Designing an antibody Fv against a cupin domain protein

The target is an (S)-ureidoglycine aminohydrolase cupin domain-containing protein from unclassified Spirochaetota.

Target sequence: MDRISVEKLNRGEREVKGIDTWDIWEKEPSEFDWSYVDEEHCYIIEGLARIETADGTVEIKKGDYVVFPVGLKCKWKVIKRIKKYFRFE

Starting Fv, numbered sequentially along each chain (heavy residues are prefixed H:, light residues L:, and target residues have no prefix): VH: QVQLVQSGAEVKKPGSSVKVSCEASGVSLGNYAYSWVRQAPGQGLEWMGGIILIYGTTNYAQKFQGRVTITADGLTSTVYMELSRLRSEDTAVYFCARQPVAPFGIVYRNIIWGQGTMVTVSA VL: DIQMTQSPSSLSASVGDRVTITCRASQSIDLSLNWYQQKPGKAPSLLIFSASYLQSGVPSRFSGSGSGTDFTLTISSLQPEDFATYYCQQDYDYRLTFGQGTKVEIK

Predicted structure:
């Protein structure tokens, strides 16, 4: 996988992954660069961000299950205070 | 499910060195910071140092500077702590711990601990 | 280095008592303060992170408060399984600096 993926998971899928046991990160509106050494899986609890990559911009928001691929370099633009479960794989 | 599995107990003589391993079972070392913390019998928890893999940096507590070396092997997903010139007061349980590295913000950090490694230093 | 000072070093309390433990940092660490419970022969177990957030599975009788330099762990109604040593720990700078610990004995 070499692109950000965004999808919705039903409740059963979220329970199987144990998402409610994952680490949580929260950030006010801001911009920052980030690089992914490992694949990150996250579930957006609230908020809104735009992720700029070499292949274009991806919007992520409340309810999204997002996977950031290994090696991705991007710019995060947090538009609304964002809160997410996350885990590196 | 992530586990940190540490090497077994060791008995060492004063003046020698010990190298304790900590394997991140089932996952890569990734975007995590790894720390070594020890606890002498009946004593509190003492941070010795750590390594932040994505930055390639190591930091040591002043007390252990010059005696401790922390390294990582990404191929085996293992972090090591080596403590040299051992003394009897180095007798302790040594723990590795892992915490996620994230951009500056409010981080609800879930620290995962290894099971601990007893190192006994005696003549 | 950031120094963490806990008070008291030990205490005795009865089942049902309200117990309060304090922790002071030598400089501001904002909300980067965790509380741990440790029972003999076990690794520390996280109770509270970011000063006031309960770790999953921790009973609601545990609570944390504070910011900056002064922090408090409260057990609202002490239970038999709560006798243990409690540590505060800062992670403001990825160094896991601990307080000296507070031993809670049930009597």
């Amino acid at each position: 996988m070499d692109r950000i993926s965004v999808e919705k998971l039903n409740r059963g899928e979220r329970e199987v992954k144990g998402i409610d046991t994952w680490d949580i990160w929260e950030k006010e509106p801001s911009e920052f660069d980030w690089s992914y050494v490992d694949e990150e899986h996250c579930y957006i609890i609230e908020g809104l961000a735009r992720i700029e990559t070499a292949d274009g911009t991806v919007e992520i928001k409340k309810g999204d299950y997002v996977v950031f691929p290994v090696g991705l370099k991007c710019k995060w633009k947090v538009i609304k205070r964002i809160k997410k479960y996350f885990r590196f794989e | 499910q992530v586990q940190l599995v540490q090497s077994g107990a060791e008995v060492k003589k004063p003046g020698s060195s010990v190298k304790v391993s900590c394997e991140a079972s089932g996952v890569s070392l990734g975007n995590y910071a790894y720390s070594w913390v020890r606890q002498a019998p009946g004593q509190g928890l003492e941070w010795m140092g750590g390594i932040i893999l994505i930055y390639g940096t190591t930091n040591y507590a002043q007390k252990f500077q010059g005696r401790v070396t922390i390294t990582a092997d990404g191929l085996t997903s293992t972090v090591y702590m080596e403590l040299s010139r051992l003394r009897s007061e180095d007798t302790a349980v040594y723990f590795c711990a892992r915490q996620p590295v994230a951009p500056f913000g409010i981080v609800y950090r879930n620290i995962i601990w290894g099971q601990g490694t007893m190192v006994t230093v005696s003549a | 280095d950031i120094q963490m000072t806990q008070s008291p070093s030990s205490l005795s309390a009865s089942v049902g008592d309200r117990v309060t433990i304090t922790c002071r940092a030598s400089q501001s660490i904002d909300l980067s303060l965790n509380w741990y419970q440790q029972k003999p022969g076990k690794a520390p177990s996280l109770l509270i992170f970011s000063a006031s957030y309960l770790q999953s599975g921790v009973p609601s009788r545990f609570s944390g408060s504070g910011s900056g330099t002064d922090f408090t762990l409260t057990i609202s109604s002490l239970q038999p399984e709560d006798f243990a040593t409690y540590y505060c720990q800062q992670d403001y700078d990825y160094r896991l600096t601990f307080g000296q610990g507070t031993k809670v004995e049930i009597k």

All structures and outcomes here are computed rather than measured, each effect coming from a comparison of predicted interfaces.

1. H:V101E with H:P103F produces weaker predicted binding than the starting design, our first incumbent. Both lie in CDR-H3, where they add a charge and exchange a rigid proline for an aromatic ring. Neither design is placed reliably on the target, so contacts cannot explain the loss.

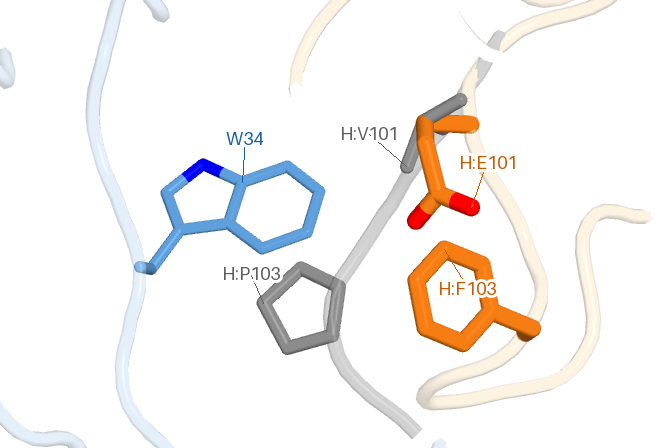
H:V101E and H:P103F near target W34, with the old binder laid onto the new pose; old side chains are gray, new ones orange and target residues blue. Dashes in these pictures mark polar contacts in a single prediction; the text goes by what most predictions agree on, which may be fewer bonds.

2. Versus the incumbent, H:P103I with H:F104Y is predicted to bind worse. Isoleucine frees the backbone that proline constrains, and tyrosine adds a hydroxyl to the neighboring ring. The binding mode remains uncertain.

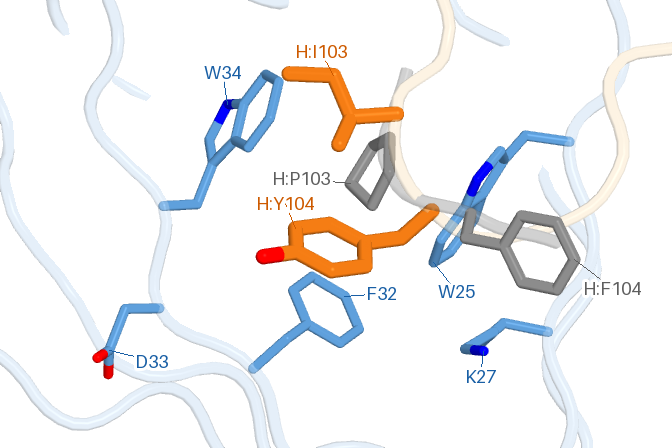
H:P103I and H:F104Y with target W25, K27, F32, D33 and W34.

3. H:P103D with H:F104Y leaves the Fv a weaker predicted binder. An acid at H:103 does not rescue this pairing, and again there are no dependable contacts to interpret.

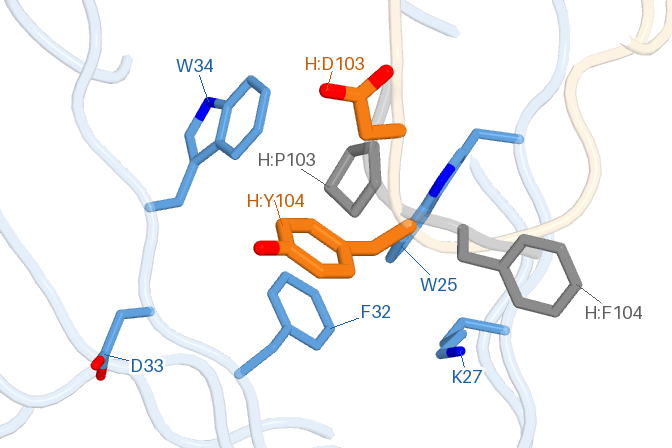
H:P103D and H:F104Y with target W25, K27, F32, D33 and W34.

4. For H:V101F with H:R109E, the predicted verdict is worsened binding. One CDR-H3 side chain grows and another reverses its charge, but the Fv still finds no convincing placement. The starting design remains the incumbent.

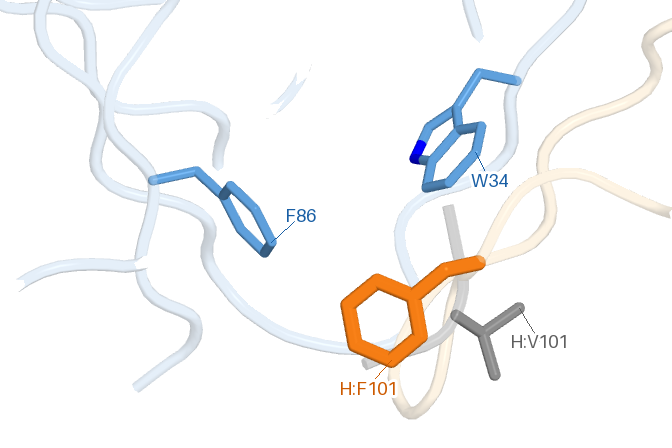
H:V101F with target W34 and F86.

5. H:I54M with H:A102M likely enhances binding, and by a large margin. A defined interface now appears. H:M54, in CDR-H2, rests against target V37, while H:M102, in CDR-H3, lies against W25, F86 and F88. Methionine is long, flexible and nonpolar, so it can plausibly fit among aromatic rings that alanine cannot reach. The two effects are not separated here, and both substitutions pass into the new incumbent.

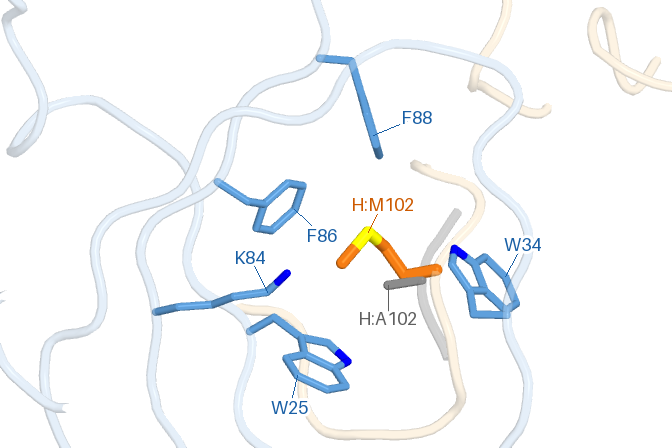
H:A102M with target W25, W34, K84, F86 and F88.

6. With H:M54I and H:F104G, the Fv is expected to bind more weakly than the incumbent. Isoleucine keeps the contact with V37. The backbone at H:104 switches its hydrogen bond from K27 to W25, while H:P103 loses its own backbone bond to W25 and H:N31 leaves D38. This suggests a rearranged loop, though either substitution could carry the cost.

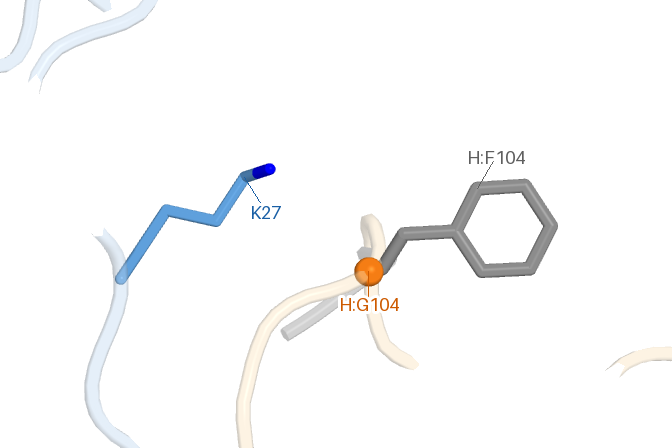
H:F104G beside target K27.

7. H:M54I with L:L31K produces much weaker predicted binding. This time H:I54 gives up V37 and only grazes W34 and S35, and H:N31 again loses D38. Position L:31, in CDR-L1, makes no consistent target contact as leucine or lysine. The contacts hardly account for so large a drop, and the incumbent stays variant 5.

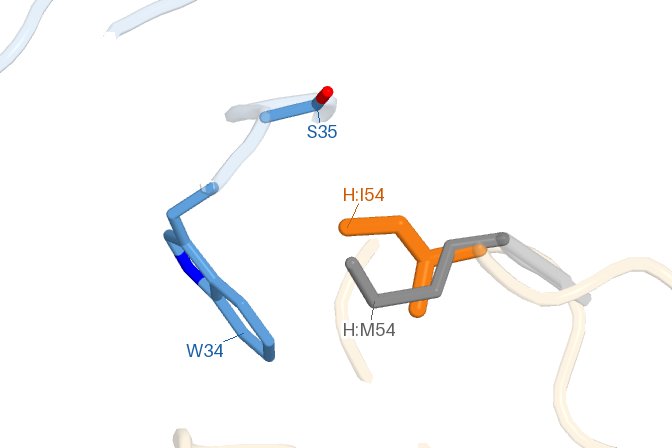
H:M54I with target W34 and S35, the old binder laid onto the new pose.

8. Versus the incumbent, H:F104G with H:G105Y is predicted to bind better. H:104 loses its backbone bond to K27 and now only skims W25, E26 and K27. H:105, which skimmed those residues as glycine, now forms a backbone-to-backbone hydrogen bond with E26.

The pose shifts as well. H:N31, in CDR-H1, trades its packing against D38 for packing against V37 and hydrogen bonds to the backbone of S35 and V37. H:M54 leaves V37, and H:M102 leaves F86. Moving the glycine one place earlier may let the loop align better with the target's strand. Both substitutions are carried forward.

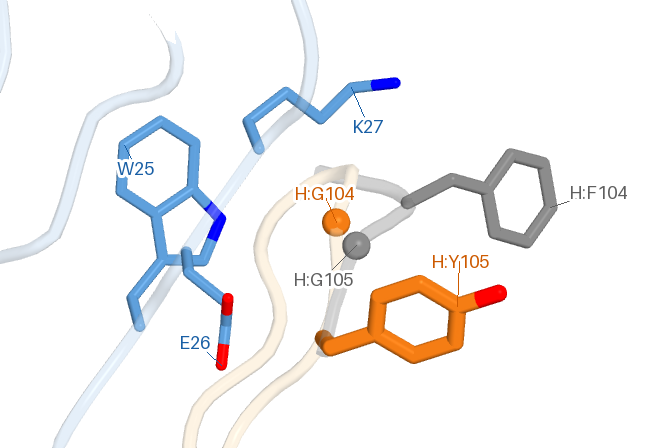
H:F104G and H:G105Y with target W25, E26 and K27.

9. H:P103Y with H:R109L leaves the Fv a far weaker predicted binder, with no reliable placement. In the incumbent, H:P103 sits against F32 and W34 and bonds to W25 through its backbone. H:R109 hydrogen-bonds to the backbone of D20 and W22, lies against T21 and makes a backbone bond to D23. Leucine cannot supply arginine's side-chain hydrogen bonds, and tyrosine may not fit where the compact proline does. Either loss could be decisive.

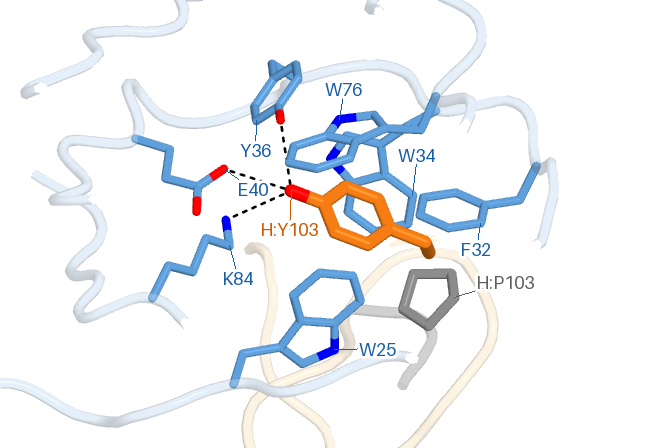
H:P103Y with target W25, F32, W34, Y36, E40, W76 and K84.

10. For H:V101T with H:I106S, the predicted verdict is sharply worsened binding. H:101 only brushes W34 and F88, whether valine or threonine. H:I106, however, fits against W25 and F86, whereas serine makes just glancing contact with them and I24. Lost hydrophobic packing at H:106 is the likelier cause, and a new contact between H:M54 and S35 does not compensate.

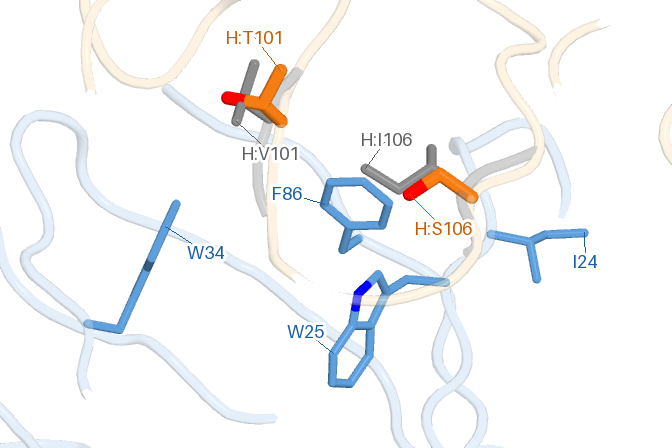
H:V101T and H:I106S with target I24, W25, W34 and F86.

11. H:G104K with H:Y108E likely diminishes binding greatly. The incumbent's H:G104 passes lightly over W25, E26 and K27, and H:Y108 grazes D23. The variant has no trustworthy binding mode. Each substitution could bring like charges together, lysine near K27 and glutamate near D23, and the loop may also miss glycine's flexibility.

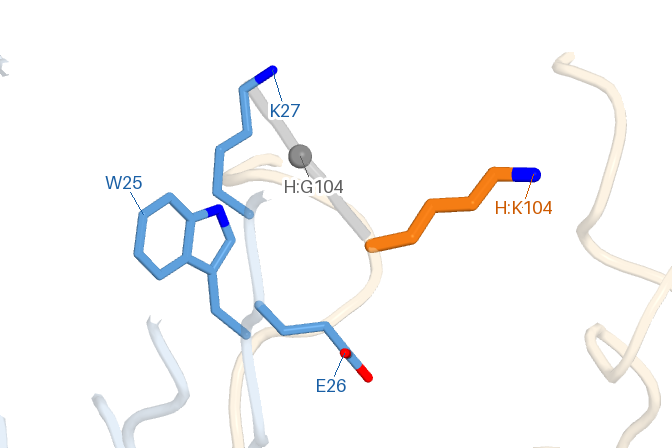
H:G104K with target W25, E26 and K27, the variant laid onto the earlier design's pose.

12. With H:Y32T and H:N110T, the Fv is expected to bind more weakly than the incumbent. H:Y32, in CDR-H1, leans on F88, but the shorter threonine has no lasting target contact. H:N110, late in CDR-H3, hydrogen-bonds to the T21 backbone and holds D23 through both side chain and backbone. Threonine keeps the bonds to D23 but loses T21. Each substitution thus removes a contact, and the blame cannot be divided.

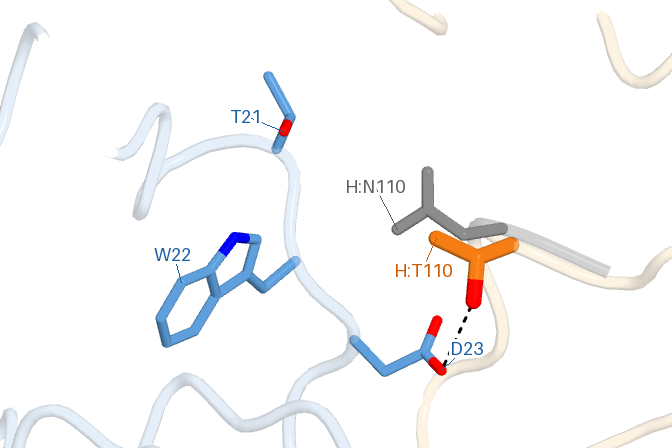
H:N110T with target T21, W22 and D23.

13. H:Y55F with H:N110G produces weaker predicted binding. H:55, in CDR-H2, stays against W34 without its hydroxyl. Glycine at H:110 loses the hydrogen bonds to both T21 and D23, keeping only a faint contact with D23. That makes the missing asparagine the more plausible cause.

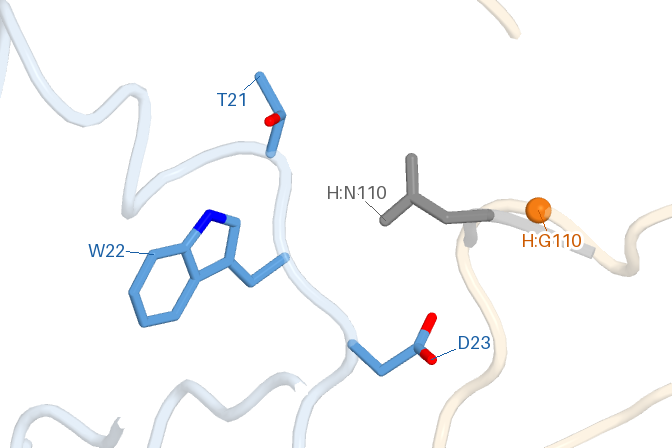
H:N110G with target T21, W22 and D23.

14. Versus the incumbent, H:Y32F with H:N110R is predicted to bind far worse. Phenylalanine preserves the contact with F88. Arginine might seem a good partner for the acidic D23, yet it retains only the backbone bond to that residue and loses T21. Elsewhere, H:M102 moves from F32 and W34 to F86 and F88, and H:N31 loses its bond to S35. Arginine may be too long for this site, although the missing tyrosine hydroxyl could also contribute.

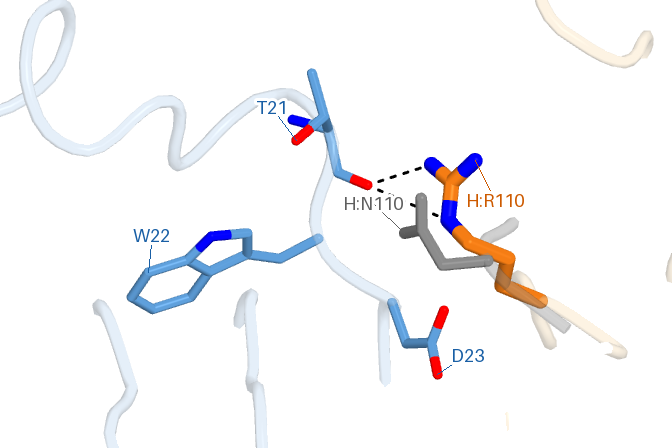
H:N110R with target T21, W22 and D23.

15. H:M54I with L:S32Y leaves the Fv a stronger predicted binder. In the current pose, H:54 rests against W34 as either methionine or isoleucine. In CDR-L1, L:S32 has no regular target contact, but tyrosine reaches E26 and hydrogen-bonds to it. A long side chain tipped with a hydroxyl suits an acid that serine cannot reach. This bond is the likelier source of the gain, since H:M54I also appears in variants 6 and 7 without one, albeit in an earlier pose. Both substitutions enter the incumbent, restoring the original isoleucine at H:54.

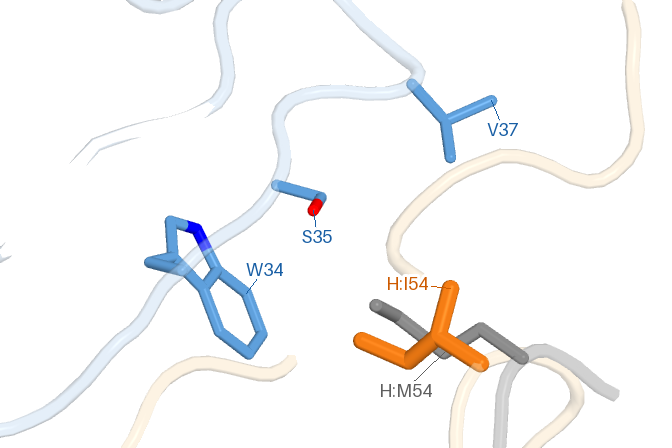
H:M54I with target W34, S35 and V37.

16. For H:G30F with H:N110D, the predicted verdict is much worsened binding. In CDR-H1, H:G30 only brushes V37 and D38. Phenylalanine settles against V37, but the adjacent H:N31 loses its packing there and its bonds to the S35 and V37 backbone, perhaps because it is displaced. At H:110, only the backbone bond to D23 survives. Aspartate has asparagine's shape but lacks its hydrogen-bond donor, and it puts a negative charge beside D23. Both substitutions may do harm.

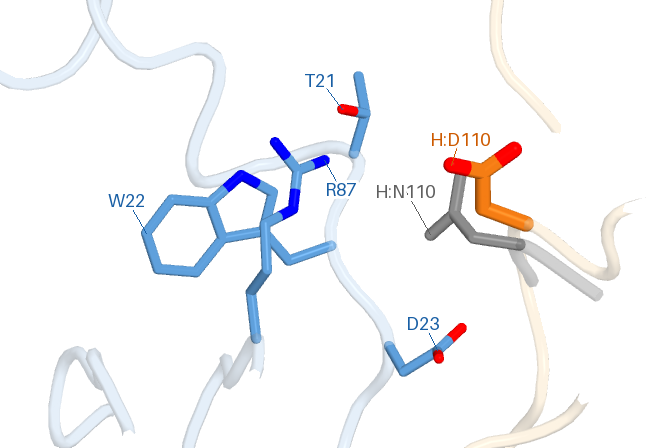
H:N110D with target T21, W22, D23 and R87.

17. H:S28G with H:G104D likely diminishes binding. H:28 loses a marginal contact with V37 and D38. H:D104 lies against K27 and forms a salt bridge with it, and new packing appears between H:V101 and W34, H:M102 and F86, and H:P103 and K27. However, H:M102 loses F32, H:I106 loses W25, and L:Y32 loses its bond to E26. An attractive charge pair may not pay for disturbing the contacts around it.

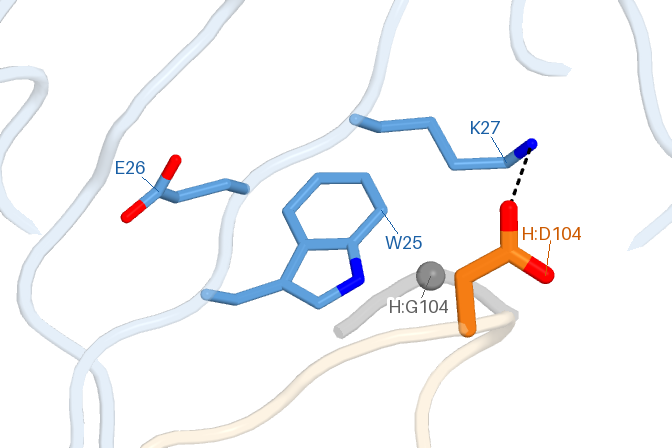
H:G104D with target W25, E26 and K27.

The best design overall is variant 15, which carries H:A102M, H:F104G, H:G105Y and L:S32Y relative to the start. It is predicted to bind far better than the starting Fv, and its interface is modelled with confidence.

Final sequence: VH: QVQLVQSGAEVKKPGSSVKVSCEASGVSLGNYAYSWVRQAPGQGLEWMGGIILIYGTTNYAQKFQGRVTITADGLTSTVYMELSRLRSEDTAVYFCARQPVMPGYIVYRNIIWGQGTMVTVSA VL: DIQMTQSPSSLSASVGDRVTITCRASQSIDLYLNWYQQKPGKAPSLLIFSASYLQSGVPSRFSGSGSGTDFTLTISSLQPEDFATYYCQQDYDYRLTFGQGTKVEIK

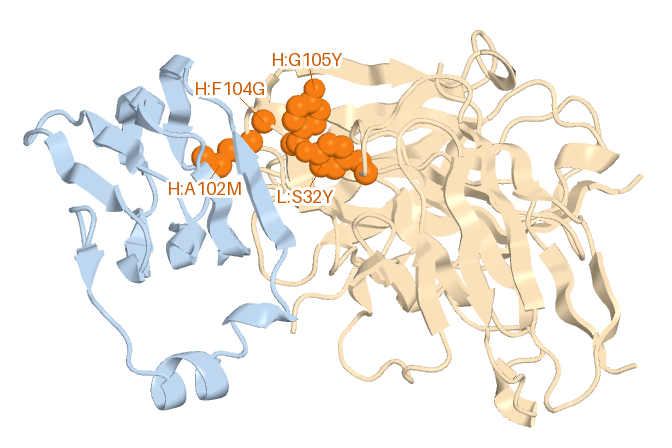
The whole final complex, with the target pale blue, the binder pale orange and the side chains that differ from the start as orange spheres.

The predictions favor, first, nonpolar CDR-H3 side chains against the target's aromatic surface. A long, flexible H:M102 meets W25, F32, W34 and W76, a compact H:P103 meets F32 and W34, H:I106 covers W25 and F86, and H:P100 meets F86 and F88. Around them, the ring of H:Y32 lies against F88, H:I54 and H:Y55 against W34, and the framework residue L:F49 against I24.

Second, they favor a loop that follows the target strand from D23 to E26, with backbone hydrogen bonds from H:P103 to W25, H:Y105 to E26, H:V107 to I24, and H:R109 and H:N110 to D23. Glycine at H:104 followed by tyrosine at H:105 appears to suit that path.

Third, they favor hydrogen-bonding side chains of the right length at the edges: H:R109 for the backbone of D20 and W22, H:N110 for the T21 backbone and D23, H:N31 for the backbone of S35, V37 and D38, and L:Y32 for E26.

The predictions argue against replacing H:P103, H:R109 or H:N110, making H:106 small and polar, adding bulk at H:30, or putting either charge at H:104. Because every variant changes two residues, these are inferences about single positions. The general lesson they suggest is to prefer a new contact that leaves the existing packing and hydrogen bonds in place.